# Tuning a nanobody against a GNAT family acetyltransferase

The surface this nanobody covers is a patch of loops and neighbouring strands on a GNAT family acetyltransferase from Rhodobacterales. Every structure and binding effect here is a computed prediction, not a bench measurement.

Target sequence: MSRLLTAILKAKNSPRPSAPEDVLARYIEDPDRIACTLAEAGGEVIGFQSLKRARAGNPYGVTPGWGIIGTYVDANHNGRGIGRRLFDVSHRAAIEAGLPAIDASIGHANTGGQAYYEAMGFRNYGETPSAVMKKFTLS

Starting nanobody: QLQLVESGGGLVQAGGSLRLSCTASGSTNEMGWFRQGPGKEREFVASIYVGFGETYYVDSVKGRFTISRDNAKNTLYLQMNSLKSEDTAVYYCAAGTSRGGKRGLHWGKGTRVTVSS

Here is the predicted structure of the unmutated complex.
């Protein structure tokens, strides 16, 4: 049993369901998961990136068959290339899964997250009241 | 097409309260409020998903503003408490819809809020 599963079980007992560990548990349990990649430092999770396939009728409104990506990187570890390393893995997984594109939905106030996805090659393609939508096109 | 009509703006003293309303003419998946202060770009304030009622706020209004919706009236509300001069702006109602596989925003005409000391 991996250390990842142990961390997820501990987060499930937390009274704060919006904690990063709680979010990670949802991605691990998702039957449409393509990849979930962790970055650790000193035995602690300092980042993760989740990639899953969008199904018809998905709650995000993403085109069916695209990837849906989510990213967290601990602010204390910014500037070490963790986010780029995470995306290198997710990008390869997306190619292997045959995805035509990946959707990222980023809060309007989350300028750091928006800049991250732009740096990875995502570009704006829409918005909702809560979020900017960016896509990465696979060729 | 979808129509969004805001109301409830006005002049209020700092520390006071105001409630904005926005009535939608049709179905929406998510509704929200944006604002544009003098000489500033339009910024996100708050949003609510129509289904389960999940809400989101910009940090500067957390604890002071509450977004809510009346499903029977198809009306979005923004309760604004402990108002500050920096809250002075035109407040715009926004709604997201799915249309032909595209996601976009519909905007109201705005309602002006002025906070004075």
């Amino acid at each position: 049993m991996s250390r990842l599963l142990t961390a997820i079980l501990k987060a499930k007992n937390s009274p704060r369901p919006s904690a990063p560990e709680d979010v990670l548990a949802r991605y691990i349990e998702d039957p449409d998961r393509i990849a979930c990649t962790l970055a650790e430092a000193g035995g602690e999770v300092i980042g993760f990136q989740s990639l899953k396939r969008a199904r018809a009728g998905n709650p995000y409104g993403v085109t069916p068959g695209w990837g849906i990506i989510g990213t967290y990187v601990d602010a204390n570890h910014n500037g070490r290339g963790i986010g780029r390393r995470l995306f290198d893995v997710s990008h390869r997984a997306a190619i292997e899964a045959g995805l035509p594109a990946i959707d990222a939905s980023i809060g309007h106030a989350n300028t750091g997250g928006q800049a991250y996805y732009e740096a990875m090659g995502f570009r704006n393609y829409g918005e909702t009241p809560s979020a900017v939508m960016k896509k990465f096109t696979l060729s | 097409q979808l129509q969004l009509v805001e109301s409830g703006g006005g002049l209020v003293q700092a520390g006071g309260s105001l409630r904005l309303s926005c009535t939608a003419s049709g179905s929406t998946n998510e509704m929200g409020w944006f604002r544009q202060g003098p000489g500033k770009e339009r910024e996100f304030v708050a949003s609510i998903y129509v289904g389960f009622g999940e809400t989101y706020y910009v940090d500067s209004v957390k604890g002071r503003f509450t977004i809510s919706r009346d499903n029977a009236k198809n009306t979005l509300y923004l309760q604004m408490n402990s108002l500050k001069s920096e809250d002075t702006a035109v407040y715009y109602c926004a709604a997201g819809t799915s249309r032909g596989g595209k996601r976009g925003l519909h905007w109201g005409k705005g309602t002006r809020v002025t906070v004075s000391s």

Numbering runs sequentially along each chain, without an antibody scheme. Residues belong to the nanobody unless marked as the target's. Each design is built from the current lead, meaning the best so far.

## The CDR loops and nearby framework

The first design carries E30→M in CDR1 and is predicted to be a weaker binder than the start. A carboxylate gives way to a nonpolar side chain, but neither molecule can be placed reliably on the target, so contacts cannot explain the drop.

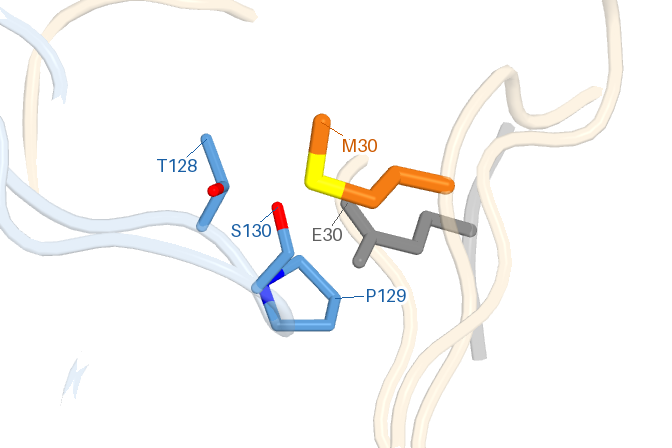
E30→M near target T128, P129 and S130, with the old side chain gray, the new one orange and target residues blue. Only one of the repeated predictions is pictured each time, with dashes for its possible hydrogen bonds; a bond that most other predictions lack is treated as absent in the text.

In terms of predicted binding, R103→S with L105→K is a step backward. These CDR3 mutations remove a positive charge at one position and add one at another. The binding geometry remains uncertain, and their effects cannot be separated.

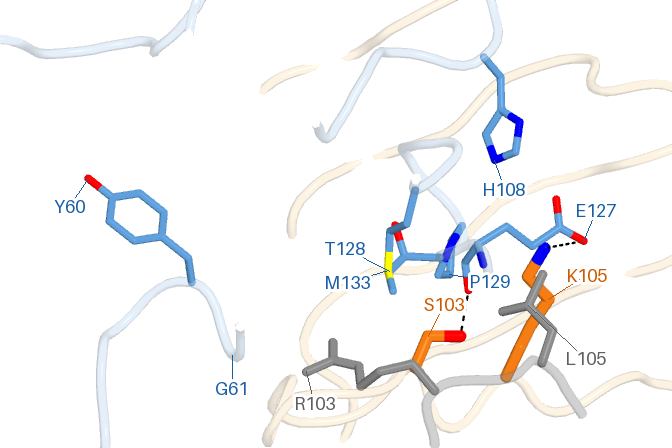
R103→S and L105→K, with target residues including Y60, E127, P129 and M133.

G32→P with S47→D seems to hurt modelled binding. Proline just after CDR1 could strain the backbone, and aspartate at the start of CDR2 adds a charge, but without a dependable pose these are only guesses at the cause.

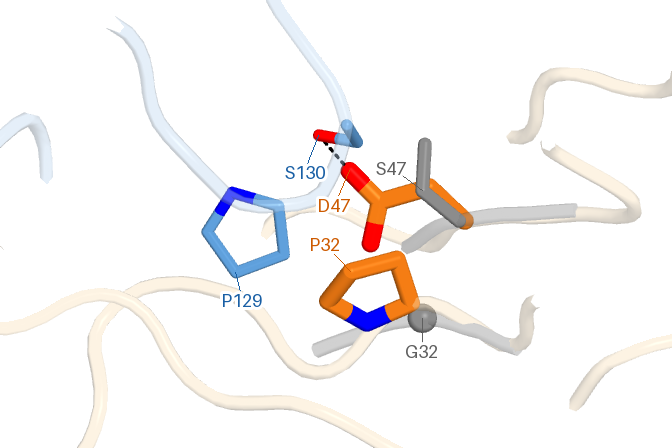
G32→P and S47→D near target P129 and S130, with the old binder laid onto the new pose.

Combining E30→M with G32→F gives a weaker predicted binder, again with no trustworthy placement. E30→M was already unfavorable alone, so this says little about the bulky ring at 32.

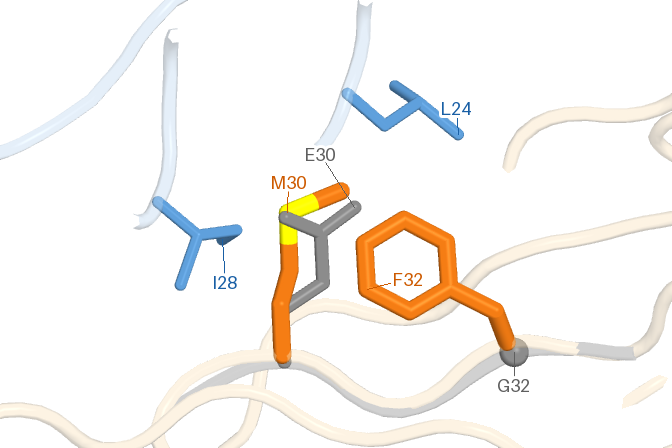
E30→M and G32→F with target L24 and I28, the old binder overlaid on the new pose.

L105→M alone improves predicted binding and becomes the current lead. The nanobody now takes a well-defined position, with M105 lying against target E127, T128 and P129. Methionine is unbranched and more flexible than leucine, which may let it follow this stretch where a strand runs into a loop.

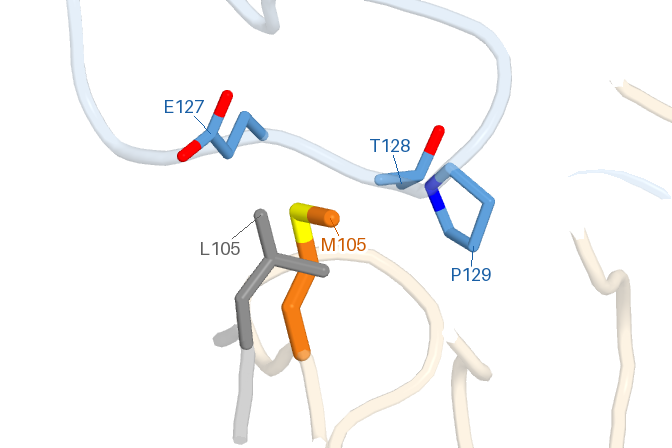
L105→M beside target E127, T128 and P129.

## Around the target's P129 and Y60 loops

E30→I with Y56→L appears to hurt computed binding. E30 hydrogen bonds to target T128 and S130, including the latter's backbone, whereas isoleucine only rests against target P129 and S130. Position 56, just past CDR2, goes from no lasting contact to grazing target S130. The pose shifts, Y49 replaces S47 as a hydrogen-bond partner of that serine, and R99 meets target Y60. Losing the polar group at 30 is a plausible cause, though it is not isolated.

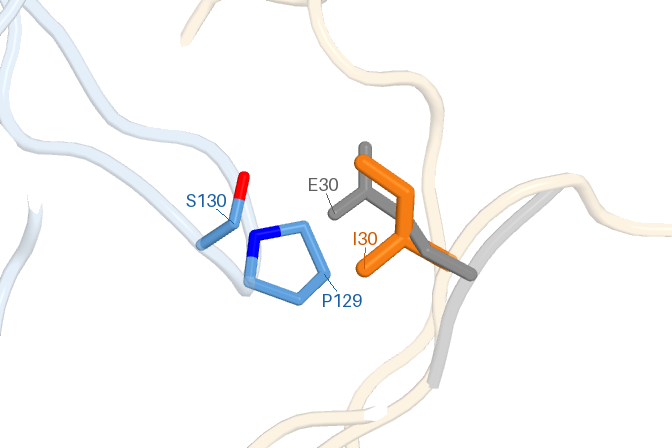
E30→I near target P129 and S130, with the old binder superimposed on the new pose.

The design with Y49→P and K102→F is predicted to bind about as well as the lead, so neither mutation is kept. In CDR2, proline gives up the tyrosine's contacts with target Y60 and S130. In CDR3, phenylalanine lies along target Y125, G126 and E127, where lysine only brushed target G61. The nanobody moves and loses the hydrogen bond from S47 to target S130, so gains and losses may cancel.

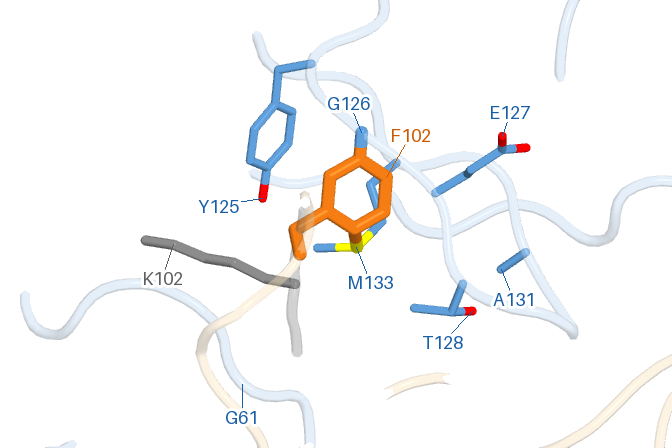
K102→F with target residues including G61, Y125, G126 and E127.

For modelled binding, A94→L with K102→N is neither a gain nor a loss. At the base of CDR3, leucine makes fuller contact with target P129 than alanine did, while N102 loses the faint touch on target G61. Framework F34 leaves target P129, and E30 loses its bond to the backbone of target S130. The leucine may simply trade one contact for another.

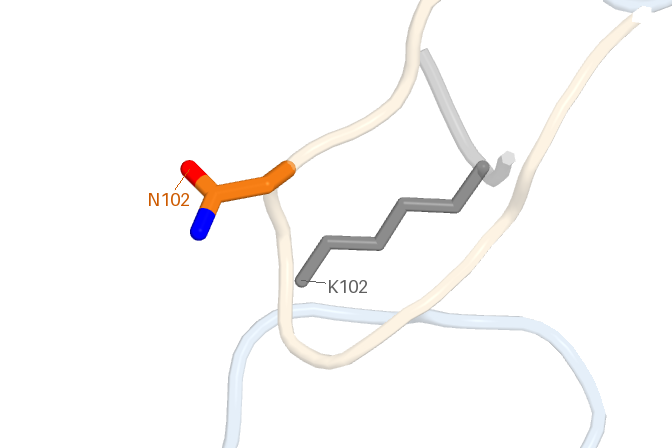
K102→N, with the old binder overlaid on the new pose and no target residue close enough to draw.

Y49→F with E54→F, both in CDR2, seems not to matter for predicted binding. F49 loses target Y60 and only skims target S130, and S47 no longer hydrogen bonds to that serine. Position 54 has no stable partner before or after. The tyrosine's contacts look dispensable.

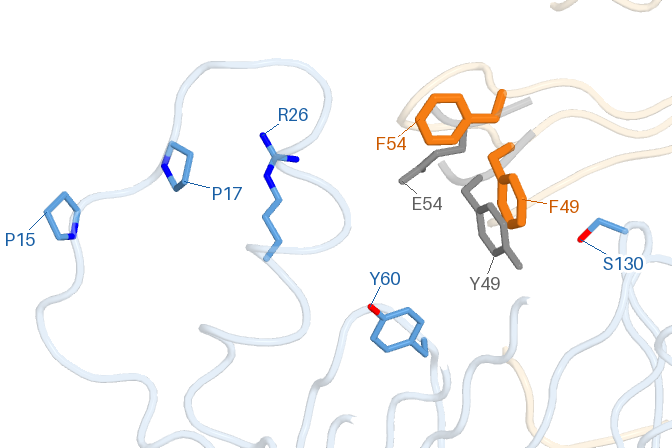
Y49→F and E54→F with target P15, P17, R26, Y60 and S130.

With E54→M and R103→Y, the nanobody is expected to be neither stronger nor weaker. Position 54 stays out of steady contact. Arginine at 103 lay against target M133, while tyrosine meets target Y60 and T128 in a shifted pose that also brings framework F44 onto target A109. This looks like an even exchange, and the lead is unchanged.

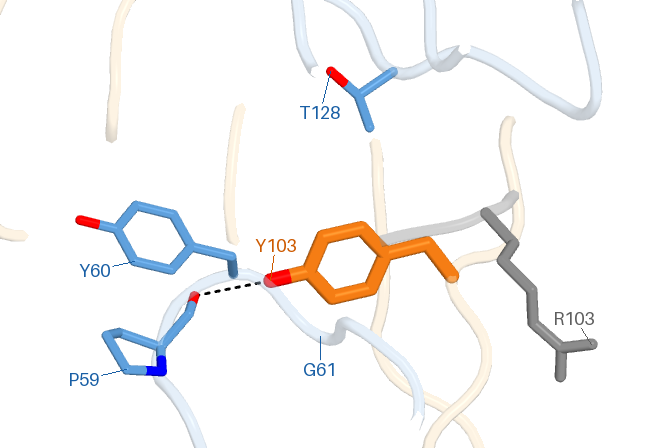
R103→Y near target P59, Y60, G61 and T128, with the old binder laid onto the new pose.

## Along target E127 to S130

E30→V with M105→S is a step back in predicted binding. Valine touches target P129 and S130 but cannot make glutamate's side-chain hydrogen bonds. Serine bonds to the backbone of target E127 but lacks methionine's broad contact. As the pose shifts, S47 swaps target S130 for the backbone of target P129, and R103 reaches target G61 and Y125. The new contacts apparently do not cover the losses, and either mutation could be responsible.

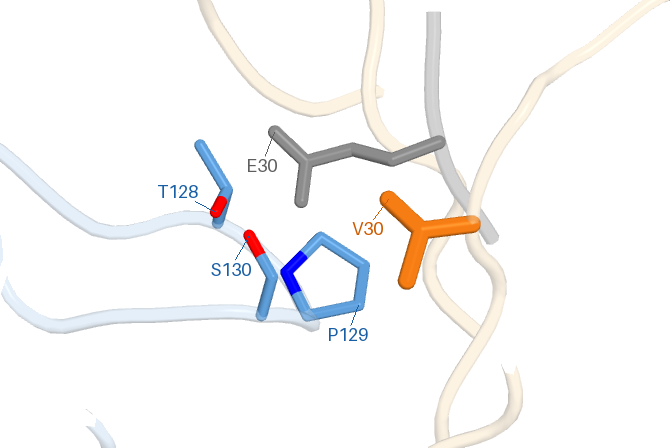
E30→V beside target T128, P129 and S130.

E30→D with F52→N seems to help computed binding, and both join M105 in the current lead. Aspartate keeps the hydrogen bonds to target T128 and S130 and the contact with target P129, giving up only the packing against target T128. In CDR2, N52 sits against target P59 as phenylalanine did. A shorter acid may make the same bonds with less flexibility to lose, but the contacts change too little to show which mutation matters.

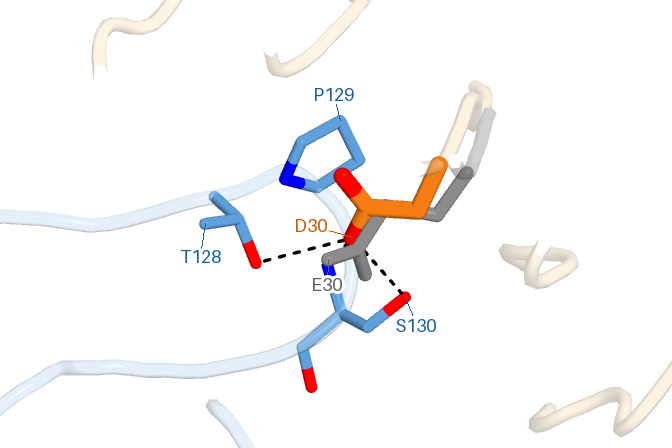
E30→D beside target T128, P129 and S130.

Adding M31→L and Y49→D leaves predicted binding about level, and neither is carried forward. Either residue at 31 only grazes target P129. D49 loses target Y60 and S130, and in the altered pose S47 leaves target S130 and E54 loses the hydrogen bond it makes to target Y60 in this lead. R103 gains a bond to the backbone of target G61, which may compensate.

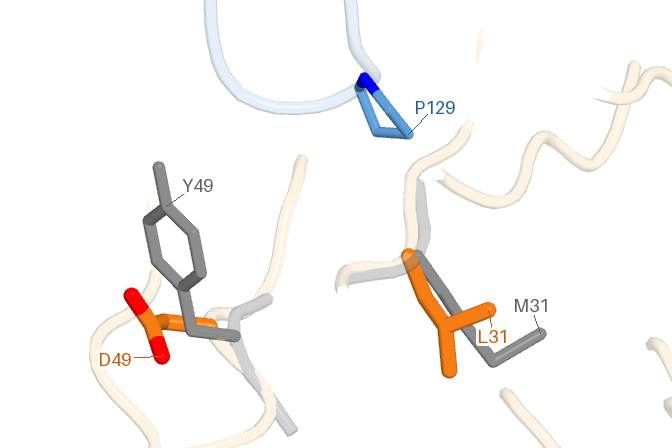
M31→L and Y49→D with target P129, the old binder superimposed on the new pose.

S47→D with M105→L is a large step backward in modelled binding. S47 touches target P129 and hydrogen bonds to target S130, whereas aspartate merely rests against the latter. Leucine contacts target E127, T128 and P129 just as methionine does, but the nanobody shifts, separating Y49 from target Y60 and S130 and breaking E54's bond. The earlier gain from L105→M suggests that reversing it contributes. An acid at 47, near the same target serine as D30, may add to the cost.

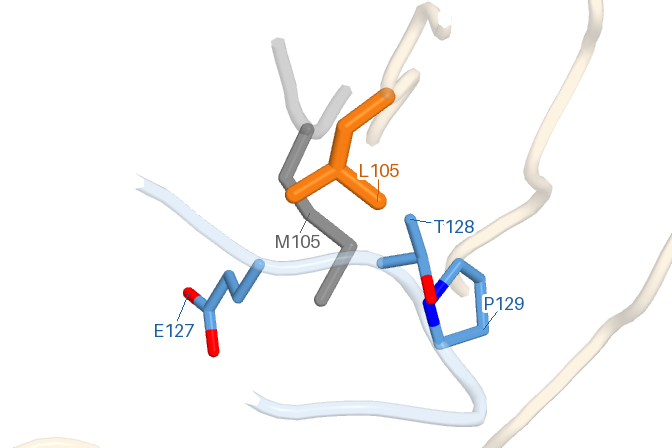
M105→L against target E127, T128 and P129.

## CDR3 and the surface around target G61

A95→D with R103→W appears to hurt predicted binding badly. In this lead, the nanobody's R103 forms a salt bridge with target D103, bonds to the backbone of target Y60 and touches target T128 and M133. Tryptophan spreads over more surface and hydrogen bonds to target Y125, but cannot pair charges. The pose moves, pulling Y49 and E54 off target Y60 and A94 off target P129. Position 95 only brushes that proline either way. Both the lost salt bridge and a poorly accommodated charge at the base of CDR3 are reasonable suspects.

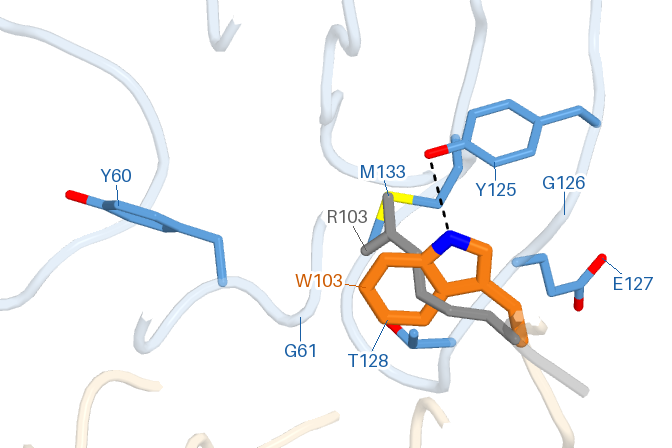
R103→W with target residues including Y60, G61, Y125, T128 and M133.

The design with E54→R and S98→I is predicted to be a much stronger binder and becomes the lead. S98 had no steady partner, while isoleucine settles against target G61, where the lack of a side chain leaves the backbone accessible. R54 gives up glutamate's contacts with target Y60. In the shifted pose, R103 bonds to the backbone of target G61, D30 loses its bond to target T128, and Y49 leaves target Y60. A closer CDR3 fit could explain the gain, but the charge reversal at 54 may also contribute.

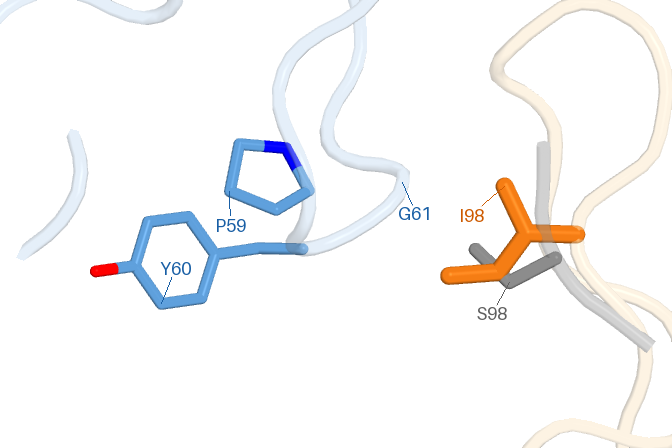
S98→I near target P59, Y60 and G61, with the old binder overlaid on the new pose.

## The whole interface

The best design overall carries E30→D, F52→N, E54→R, S98→I and L105→M. It is predicted to bind far better than the start, with a confidently modelled interface.

Final nanobody: QLQLVESGGGLVQAGGSLRLSCTASGSTNDMGWFRQGPGKEREFVASIYVGNGRTYYVDSVKGRFTISRDNAKNTLYLQMNSLKSEDTAVYYCAAGTIRGGKRGMHWGKGTRVTVSS

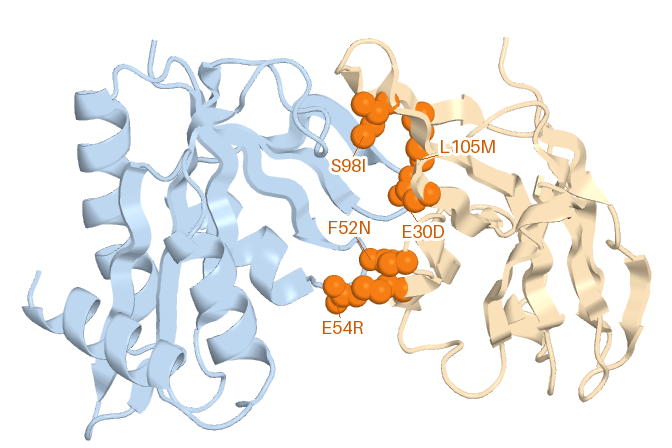
The final complex, with the target pale blue, the binder pale orange and side chains that differ from the start as orange spheres.

The predictions favor a binder that holds the target's P129 and S130 loop from several sides. That means a short acid at 30 to hydrogen bond with target S130, a small hydroxyl at 47 for the same residue, and flexible methionine at 105 along target E127 to P129. F34 and A94 also meet that proline, and F44 covers target H108 and A109.

Toward target G61, the favored combination is nonpolar isoleucine at 98, tested only alongside R54, and arginine at 103, which pairs with target D103 and hydrogen bonds to target Y125 and the backbone of target G61. Positions 49 and 102 look tolerant.

The predictions argue against nonpolar residues at 30 and leucine at 105. Lysine or serine at 105, aspartate at 47 or 95, proline or phenylalanine at 32, and serine or tryptophan at 103 also deserve caution, although each was seen only with a second mutation.